Edits to a minibinder against ribosomal protein eL22

The site on the large ribosomal subunit protein eL22 from Sar posed a problem of charge and shape. It combined a helical face crowded with lysine, arginine and tyrosine with an N-terminal stretch that ran from hydrophobic residues into more lysines. A binder had to accommodate both the positive charges and the nonpolar surfaces between them.

Target sequence: MALFKKKGHGPQKKVNLKFSIDCGKVVEDKVLIMRDFEKYLRERIKVEGKKGNLGTAVNLSSSASAINLHSEIPFSKRYLKYFTKKYLKKVKIAEYLRVVATEKSKYELKYLKIHNDEEEEEA

Starting binder, 87 residues: GKFEELNLNEEQFEEIYEENDGDFDDFIDAIQDLYFEYRGGAFDIYEEGDKIYFEIMDDENEEISKEIEYLVKQFLEFYEKKEKEAQ

This is the structural model for those sequences.
């Protein structure tokens, strides 16, 4: 196998990528506020080296319980995971949550299992 | 864990590889999670055709970038060995 380094998130080719982050359980518990999370992502994600301006090629939106991202340029799903984890640390809830890949293009925020469920019911 | 306690070597790659049943995407996700906790940085590794690519996120720190490049190279060497063993 040959190893190649890519720099940045250049808009060299048109693609059709769709990613999502399911926050349903966390939003219902009022641990996460979707509007604040979306705003953080919009301000932090770089397109062509620029923060705060997604342009027309990357479309970020939120529903009541999920973040949705559509990209017409190459975009790494793990870039989305990275900023999600940084946000959870910023708002000091990262110790309660993990970001889990549930499908190739989907992540979900799930609670960590703590102390053999002393404080939570088992499913 | 703490930065000084993270040791990304062949033994740790083997443990993580087995914990993820040898799945390429899960293995990479696990390595990234450990590196994020170690340095707060991130990278991606993905296949496109018959080639492996990597991308460093927030690469303004040259020392971190070189560390990630070394880690990705170690990952590739480990993964190629595993693919040969699976033949």
């Amino acid at each position: 196998m040959a190893l190649f380094k890519k720099k940045g998130h250049g808009p060299q080719k048109k693609v059709n990528l769709k990613f999502s982050i399911d926050c349903g359980k966390v939003v219902e518990d009022k641990v996460l506020i979707m509007r604040d999370f979306e705003k953080y992502l919009r301000e932090r994600i770089k397109v062509e080296g620029k923060k705060g301006n997604l342009g027309t090629a990357v479309n970020l939106s939120s529903s009541a319980s999920a973040i949705n991202l559509h990209s017409e340029i190459p975009f790494s799903k793990r870039y989305l995971k990275y900023f999600t984890k940084k946000y959870l640390k910023k708002v000091k809830i990262a110790e309660y949550l993990r970001v889990v890949a549930t499908e190739k293009s989907k992540y979900e925020l799930k609670y960590l299992k703590i102390h053999n469920d002393e404080e939570e019911e088992e499913a | 864990g703490k930065f000084e306690e993270l040791n990304l070597n062949e033994e740790q790659f083997e443990e993580i590889y087995e914990e993820n049943d040898g799945d390429f995407d899960d293995f990479i996700d696990a390595i990234q999670d450990l590196y994020f906790e170690y340095r707060g940085g991130a990278f991606d590794i993905y296949e496109e055709g018959d080639k492996i690519y990597f991308e460093i996120m927030d690469d303004e720190n040259e020392e971190i970038s070189k560390e990630i490049e070394y880690l990705v190279k170690q990952f590739l060497e480990f993964y190629e060995k595993k693919e040969k063993e699976a033949q």

All structures and binding outcomes here were predicted by computation, and none was measured. A script chose the edits, and each trial was made on and compared with the parent sequence, meaning the best design up to that point. Initially, the binder's second helix lay against the target's helical face, and its second strand paired with the target's N-terminal strand.

In trial 1, the M57F variant was predicted to bind far more tightly than the parent sequence. The methionine, in a binder loop, had rested against target R78, Y79 and Y82, and phenylalanine kept the same partners. A rigid aromatic ring probably fitted among the tyrosines and the arginine better than a flexible chain had. M57F was carried forward.

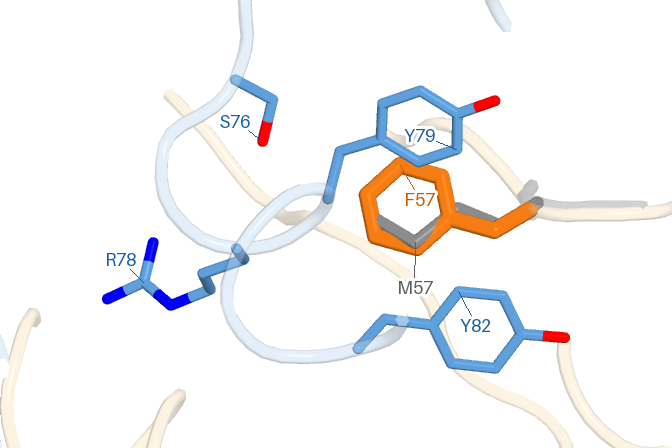
M57F beside target S76, R78, Y79 and Y82, with the old side chain in gray, the new one in orange and target residues in blue. Dashes in these pictures mark polar contacts in a single prediction; the text goes by what most predictions agree on, which may be fewer bonds.

In trial 2, the E60F variant, set against the parent sequence, was a weaker predicted binder. The loop glutamate had formed a salt bridge with target K46, whereas phenylalanine found no lasting partner. The pose shifted, and binder D25 lost its bonds to target K77 and R78. New contacts, including salt bridges from binder D29 to target K86 and K89, apparently did not compensate. The edit was dropped.

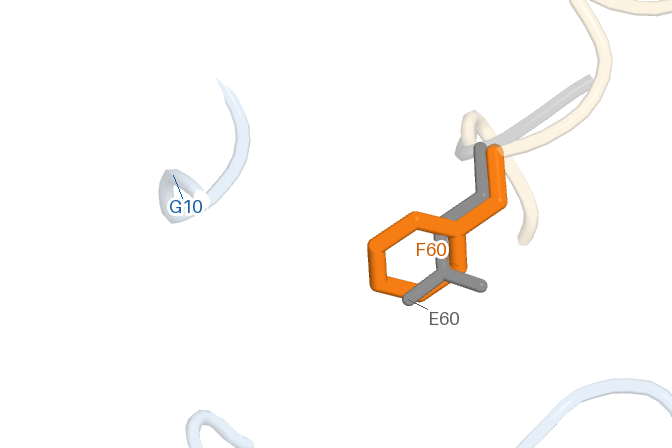
E60F near target G10, with the old binder laid onto the new pose.

In trial 3, E55S was checked in silico and looked neutral for binding. The glutamate, on the binder's second strand, had hydrogen-bonded to the backbone of target G8, while the shorter serine only grazed target K6. That hydrogen bond therefore seemed to contribute little, and the parent sequence was retained.

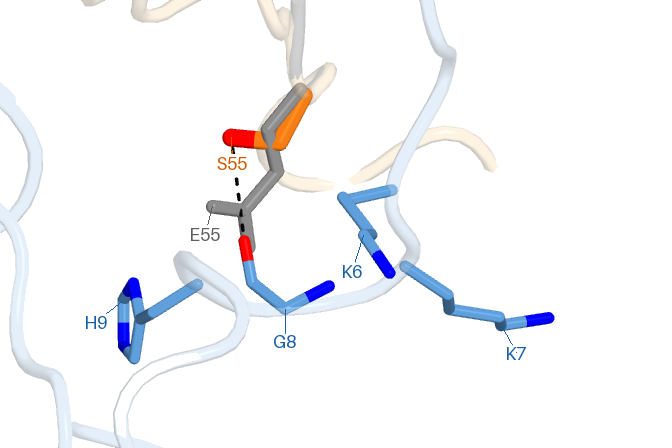
E55S beside target K6, K7, G8 and H9.

In trial 4, introducing I52L left predicted binding steady. Both isomers, on the binder's second strand, lay against target M1 and L3 and kept the backbone hydrogen bonds to target A2 and F4. The position appeared to accept either branching pattern. The edit was not adopted.

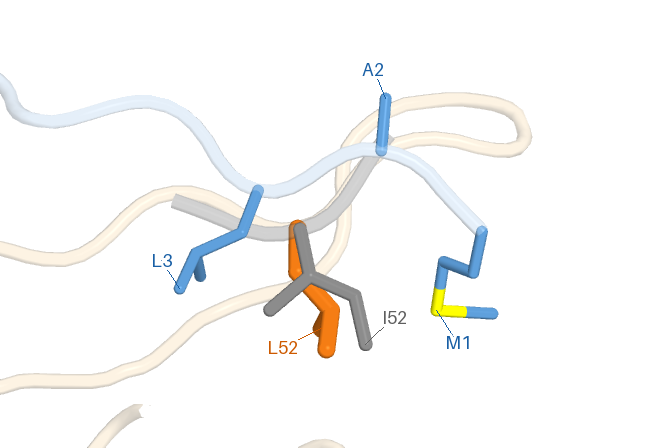
I52L beside target M1, A2 and L3.

In trial 5, the variant carrying D29Y and F36I was predicted to bind far less tightly than the parent sequence. On the binder's second helix, D29 had formed salt bridges with target R78 and K81, and F36 had covered target Y82, K85, K86 and K89. The variant could not be placed reliably on the target. Losing either the charge or the broad ring might have been responsible, and both edits were discarded.

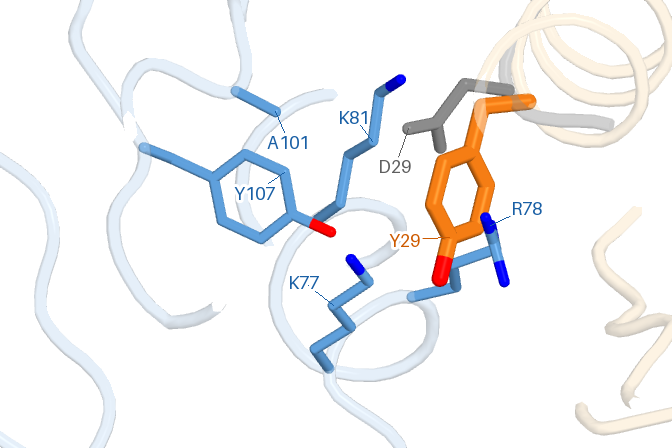
D29Y near target K77, R78 and K81, with the variant laid onto the earlier design's pose.

In trial 6, the A42G variant was a stronger predicted binder than the parent sequence. The loop alanine had leaned on target Y82, which glycine hardly reached. Binder Q32 gained a hydrogen bond to the backbone of target R78, while binder D25 lost its salt bridge with target K77. Removing the methyl group may have let the loop and the neighboring helix settle more favorably. A42G was carried forward.

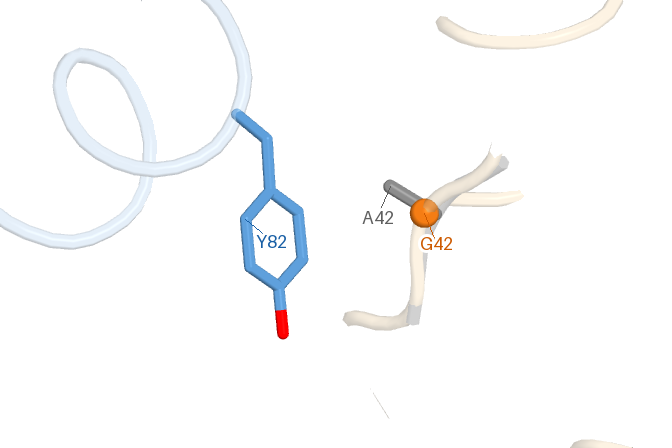
A42G beside target Y82.

In trial 7, F36R looked like a large downgrade in computed binding. The phenylalanine on the binder's second helix had lain across target Y82, K85, K86 and K89, and with arginine no dependable pose emerged. The edit replaced a nonpolar ring with a positive charge facing lysines, so lost packing and repulsion were both plausible causes. It was rejected.

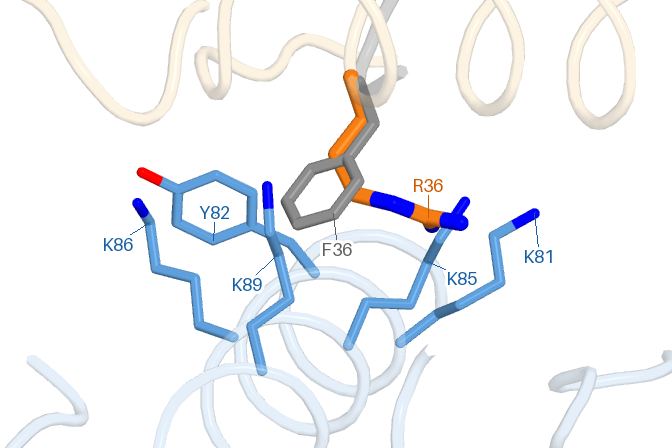
F36R near target Y82, K85, K86 and K89, with the variant laid onto the earlier design's pose.

In trial 8, introducing G42Y with E55N gave much looser predicted binding. Binder G42 had only skimmed target Y82, and binder E55 had made marginal contact with target K6, H9 and S76. The variant's position on the target was uncertain. Since serine had been tolerated at 55 and glycine favored over alanine at 42, crowding by the tyrosine was the likelier cause, although it was not tested alone. Neither edit was kept.

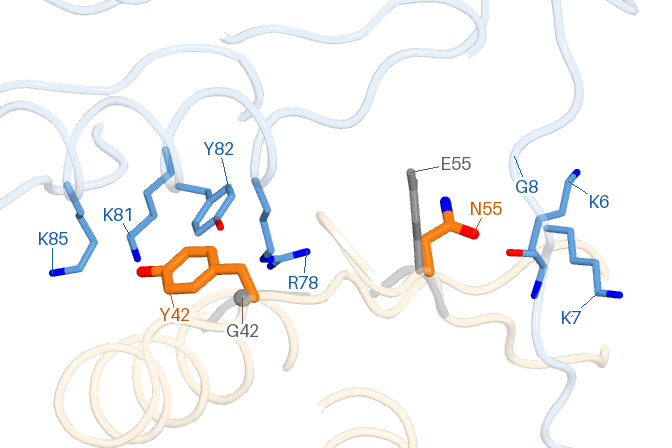
G42Y and E55N with target K6, K7, G8, R78 and Y82.

In trial 9, the D59L variant was expected to bind far less tightly than the parent sequence. The loop aspartate had been just within reach of target K46. Leucine instead rested on target K7, and the adjacent binder D58 lost its contact with target Y82. A rearranged loop or the loss of negative charge may have mattered, but the contacts did not fully explain so large an effect. The edit was dropped.

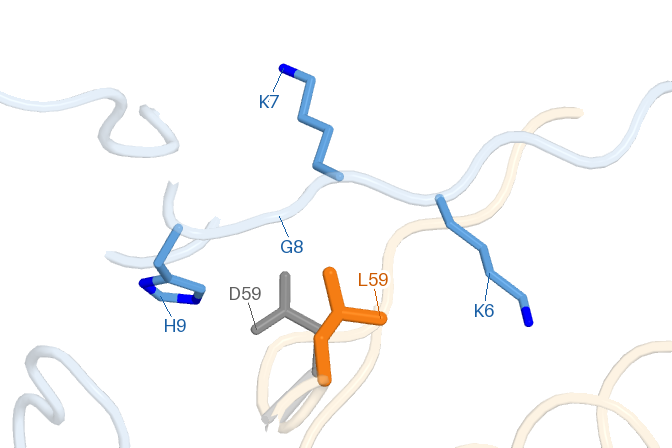
D59L near target K6, K7, G8 and H9, with the old binder laid onto the new pose.

In trial 10, the variant with I45E and F57Y, set against the parent sequence, was a much weaker predicted binder. I45, on the binder's first strand, had brushed target R78, and binder F57 had nestled among target S76, R78, Y79 and Y82. No reliable complex was obtained. Both edits added polarity at hydrophobic positions, which could have disturbed the binder's fold or its fit, but their effects could not be separated. Both were discarded.

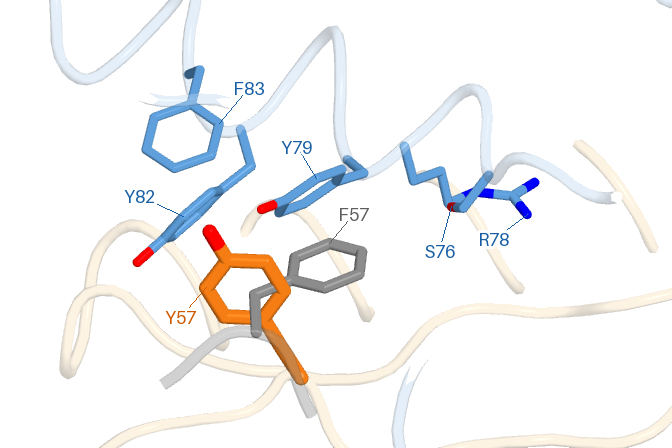
F57Y among target S76, R78, Y79, Y82 and F83, with the variant laid onto the earlier design's pose.

In trial 11, I56R with E80H was checked in silico and looked like a large loss for binding. I56, on the binder's second strand, had grazed target K5, while E80, on its third helix, had touched target M1 and hydrogen-bonded to its backbone. Neither replacement held a persistent contact. Binder I52 also lost its backbone bond to target A2 and its contact with target L3, and binder F54 lost target K5, suggesting that the pair loosened the strand pairing. Neither edit was kept.

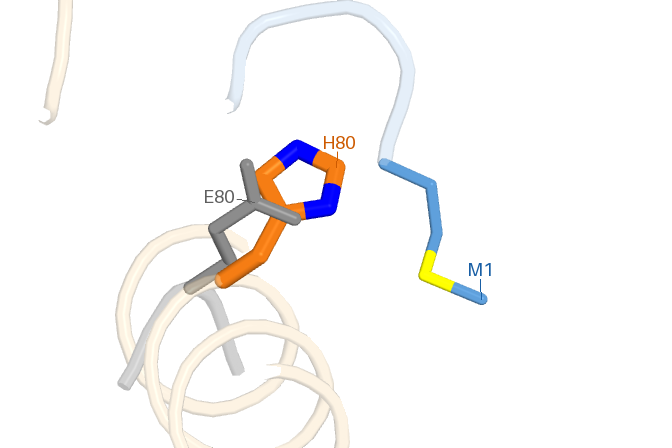
E80H beside target M1.

In trial 12, introducing Q32D with S65T gave tighter predicted binding. On the binder's second helix, Q32 had lain against target R78 and hydrogen-bonded to its backbone, whereas aspartate formed a salt bridge with target K85. On the third helix, S65 had lacked a stable partner, and threonine lightly touched target K5. Binder D25 regained target K77 and binder I45 gained a backbone hydrogen bond to target R78, although binder L76 lost target M1. The added acid suited the basic surface, but neither edit could be credited individually. Both were carried forward.

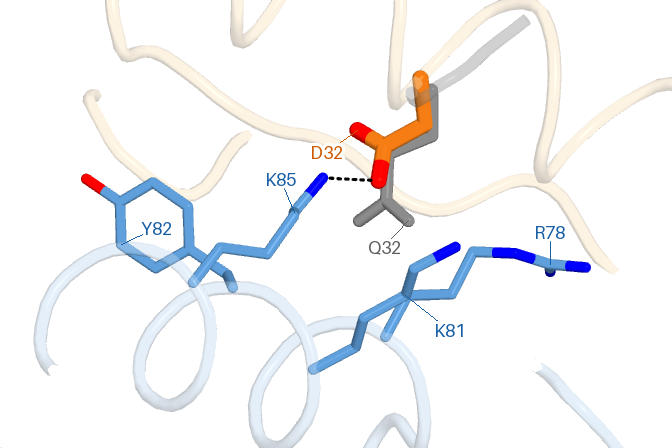
Q32D beside target R78, K81, Y82 and K85.

In trial 13, the K73E variant was predicted to bind about as tightly as the parent sequence. Lysine and glutamate at this position on the binder's third helix both made only slight contact with target L3. Reversing the charge probably achieved little because the neighboring target residue was nonpolar. The edit was not adopted.

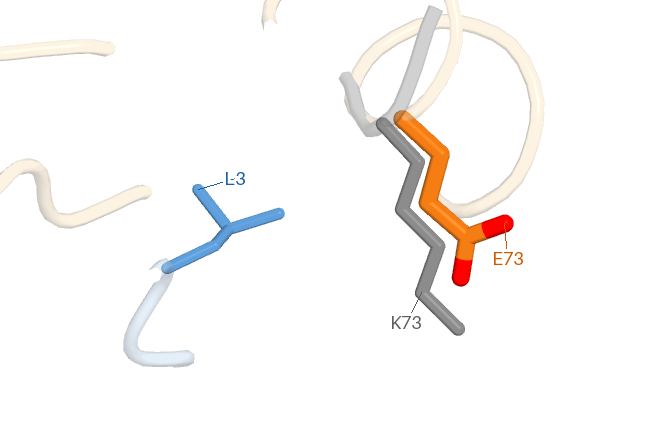
K73E beside target L3.

In trial 14, the I28P variant was a far weaker predicted binder than the parent sequence. The isoleucine, on the binder's second helix, had supported target R78, which proline scarcely reached, and binder D25 lost its salt bridge with target K77. Proline lacks a backbone NH and may have distorted the helix as well as removing nonpolar contact. The edit was rejected.

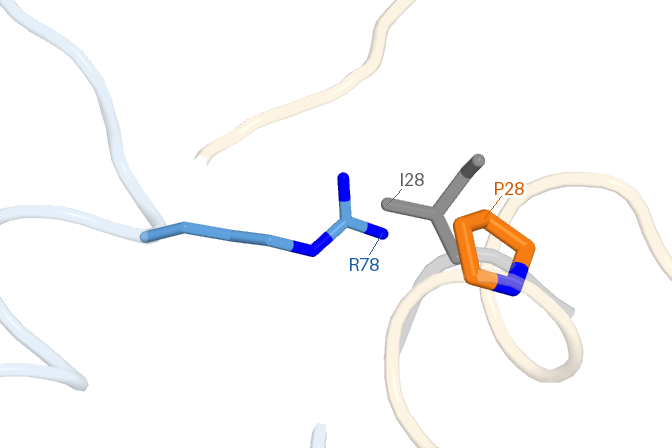
I28P beside target R78.

In trial 15, F36V looked like a large step down in computed binding. Where the ring on the binder's second helix had spanned target Y82, K85, K86 and K89, valine only brushed K85. Binder D32 switched from target K85 to K81, and the backbone hydrogen bonds from binder G40 to target K86 and from binder I45 to target R78 disappeared. Together with F36R, this suggested that the position needed a broad nonpolar surface, which a small hydrophobic residue could not supply. The edit was dropped.

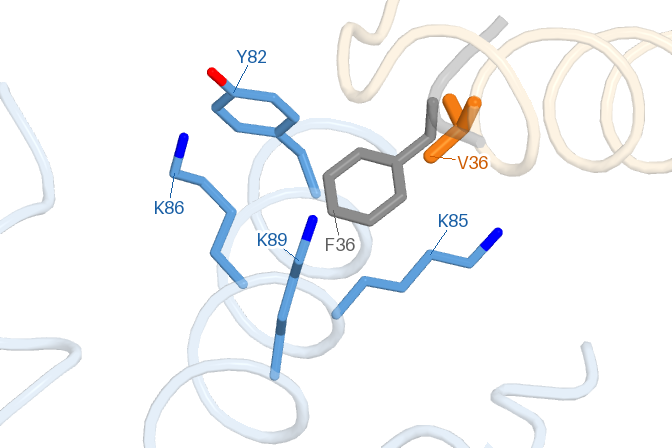
F36V beside target Y82, K85, K86 and K89.

In trial 16, introducing F54Q gave much looser predicted binding. The phenylalanine, on the binder's second strand, had lain against target L3, F4 and K5 while its backbone paired with target F4 and K6. The glutamine variant had no well-defined pose. Glutamine could in principle make the same backbone bonds, so the ring's hydrophobic bulk was probably what had secured the pairing. The edit was rejected.

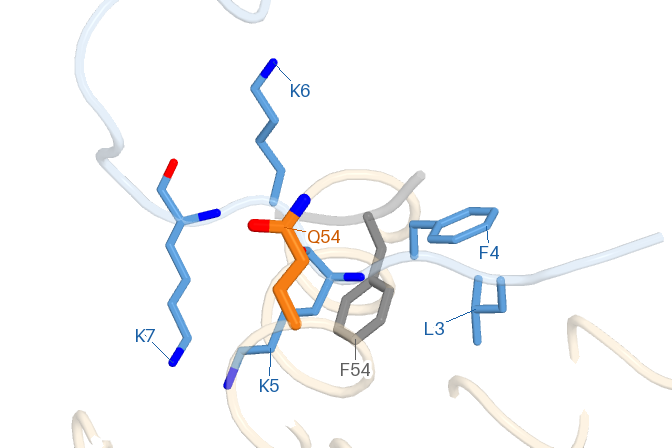
F54Q near target L3, F4, K5 and K6, with the variant laid onto the earlier design's pose.

In trial 17, the variant carrying G40D and I52L was expected to bind about as tightly as the parent sequence. In a binder loop, D40 kept the glycine's backbone hydrogen bond to target K86 and added a salt bridge with target K89. Binder L52 preserved the strand pairing and the contact with target M1 but lost target L3, and binder I45 lost its backbone bond to target R78. The new salt bridge thus came with no net gain, and neither edit was adopted.

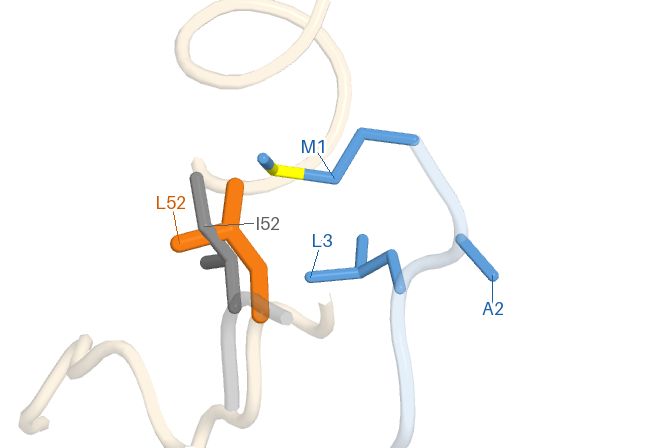
I52L beside target M1, A2 and L3.

In trial 18, the variant with D25L and I45V, set against the parent sequence, was a much weaker predicted binder. D25, on the binder's second helix, had formed salt bridges with target K77 and R78, and both it and I45, on the first strand, had made backbone hydrogen bonds to R78. Neither replacement stayed in contact. Binder I28 also lost target R78, binder F57 lost target S76, and binder E60 lost target K46. Removing the acid was the more drastic chemical change, but it was not isolated. Both edits were discarded.

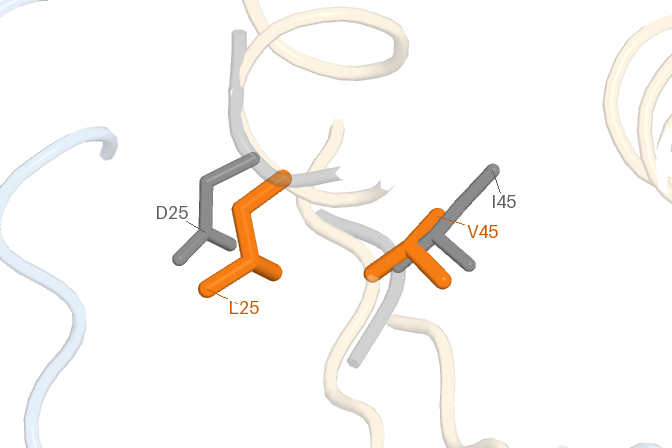
D25L and I45V, with the old binder laid onto the new pose and no target residue close enough to be drawn.

The best design overall came from trial 12 and carried Q32D, A42G, M57F and S65T. Its interface was modelled with confidence, and it was predicted to bind far more tightly than the starting design.

Final binder: GKFEELNLNEEQFEEIYEENDGDFDDFIDAIDDLYFEYRGGGFDIYEEGDKIYFEIFDDENEEITKEIEYLVKQFLEFYEKKEKEAQ

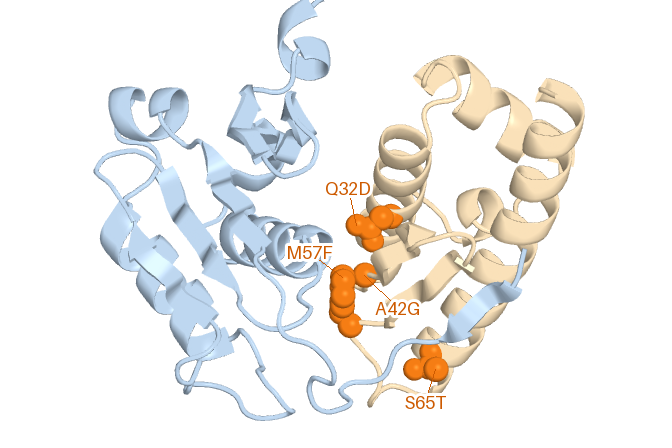
The whole final complex, with the target in pale blue, the binder in pale orange and the side chains that differ from the start as orange spheres.

The predictions favored a binder that set aromatic rings against the target's nonpolar surfaces and acids against its positive charges. Phenylalanine was preferred at binder position 57 among target R78, Y79 and Y82, at 36 across target Y82 and the nearby lysines, and at 54 against the target's N-terminal strand. That strand pairing accepted either isoleucine or leucine at binder position 52. On the helical face, the favored design kept binder I28 against target R78 and glycine at 42 near target Y82. Binder D25, D29, D32, D33 and D44 met target K77, R78, K81 and K85, and binder E60 met target K46, although most of these acids were not tested singly.

The predictions argued against replacing those phenylalanines with smaller, polar or positive side chains, placing proline in the second helix, or exchanging the loop acids at 59 and 60 for hydrophobic residues. More tentatively, they disfavored bulk at 42. Binder positions 55 and 73 tolerated the single edits tried, and an added acid was not automatically an advantage, even where it formed a new salt bridge.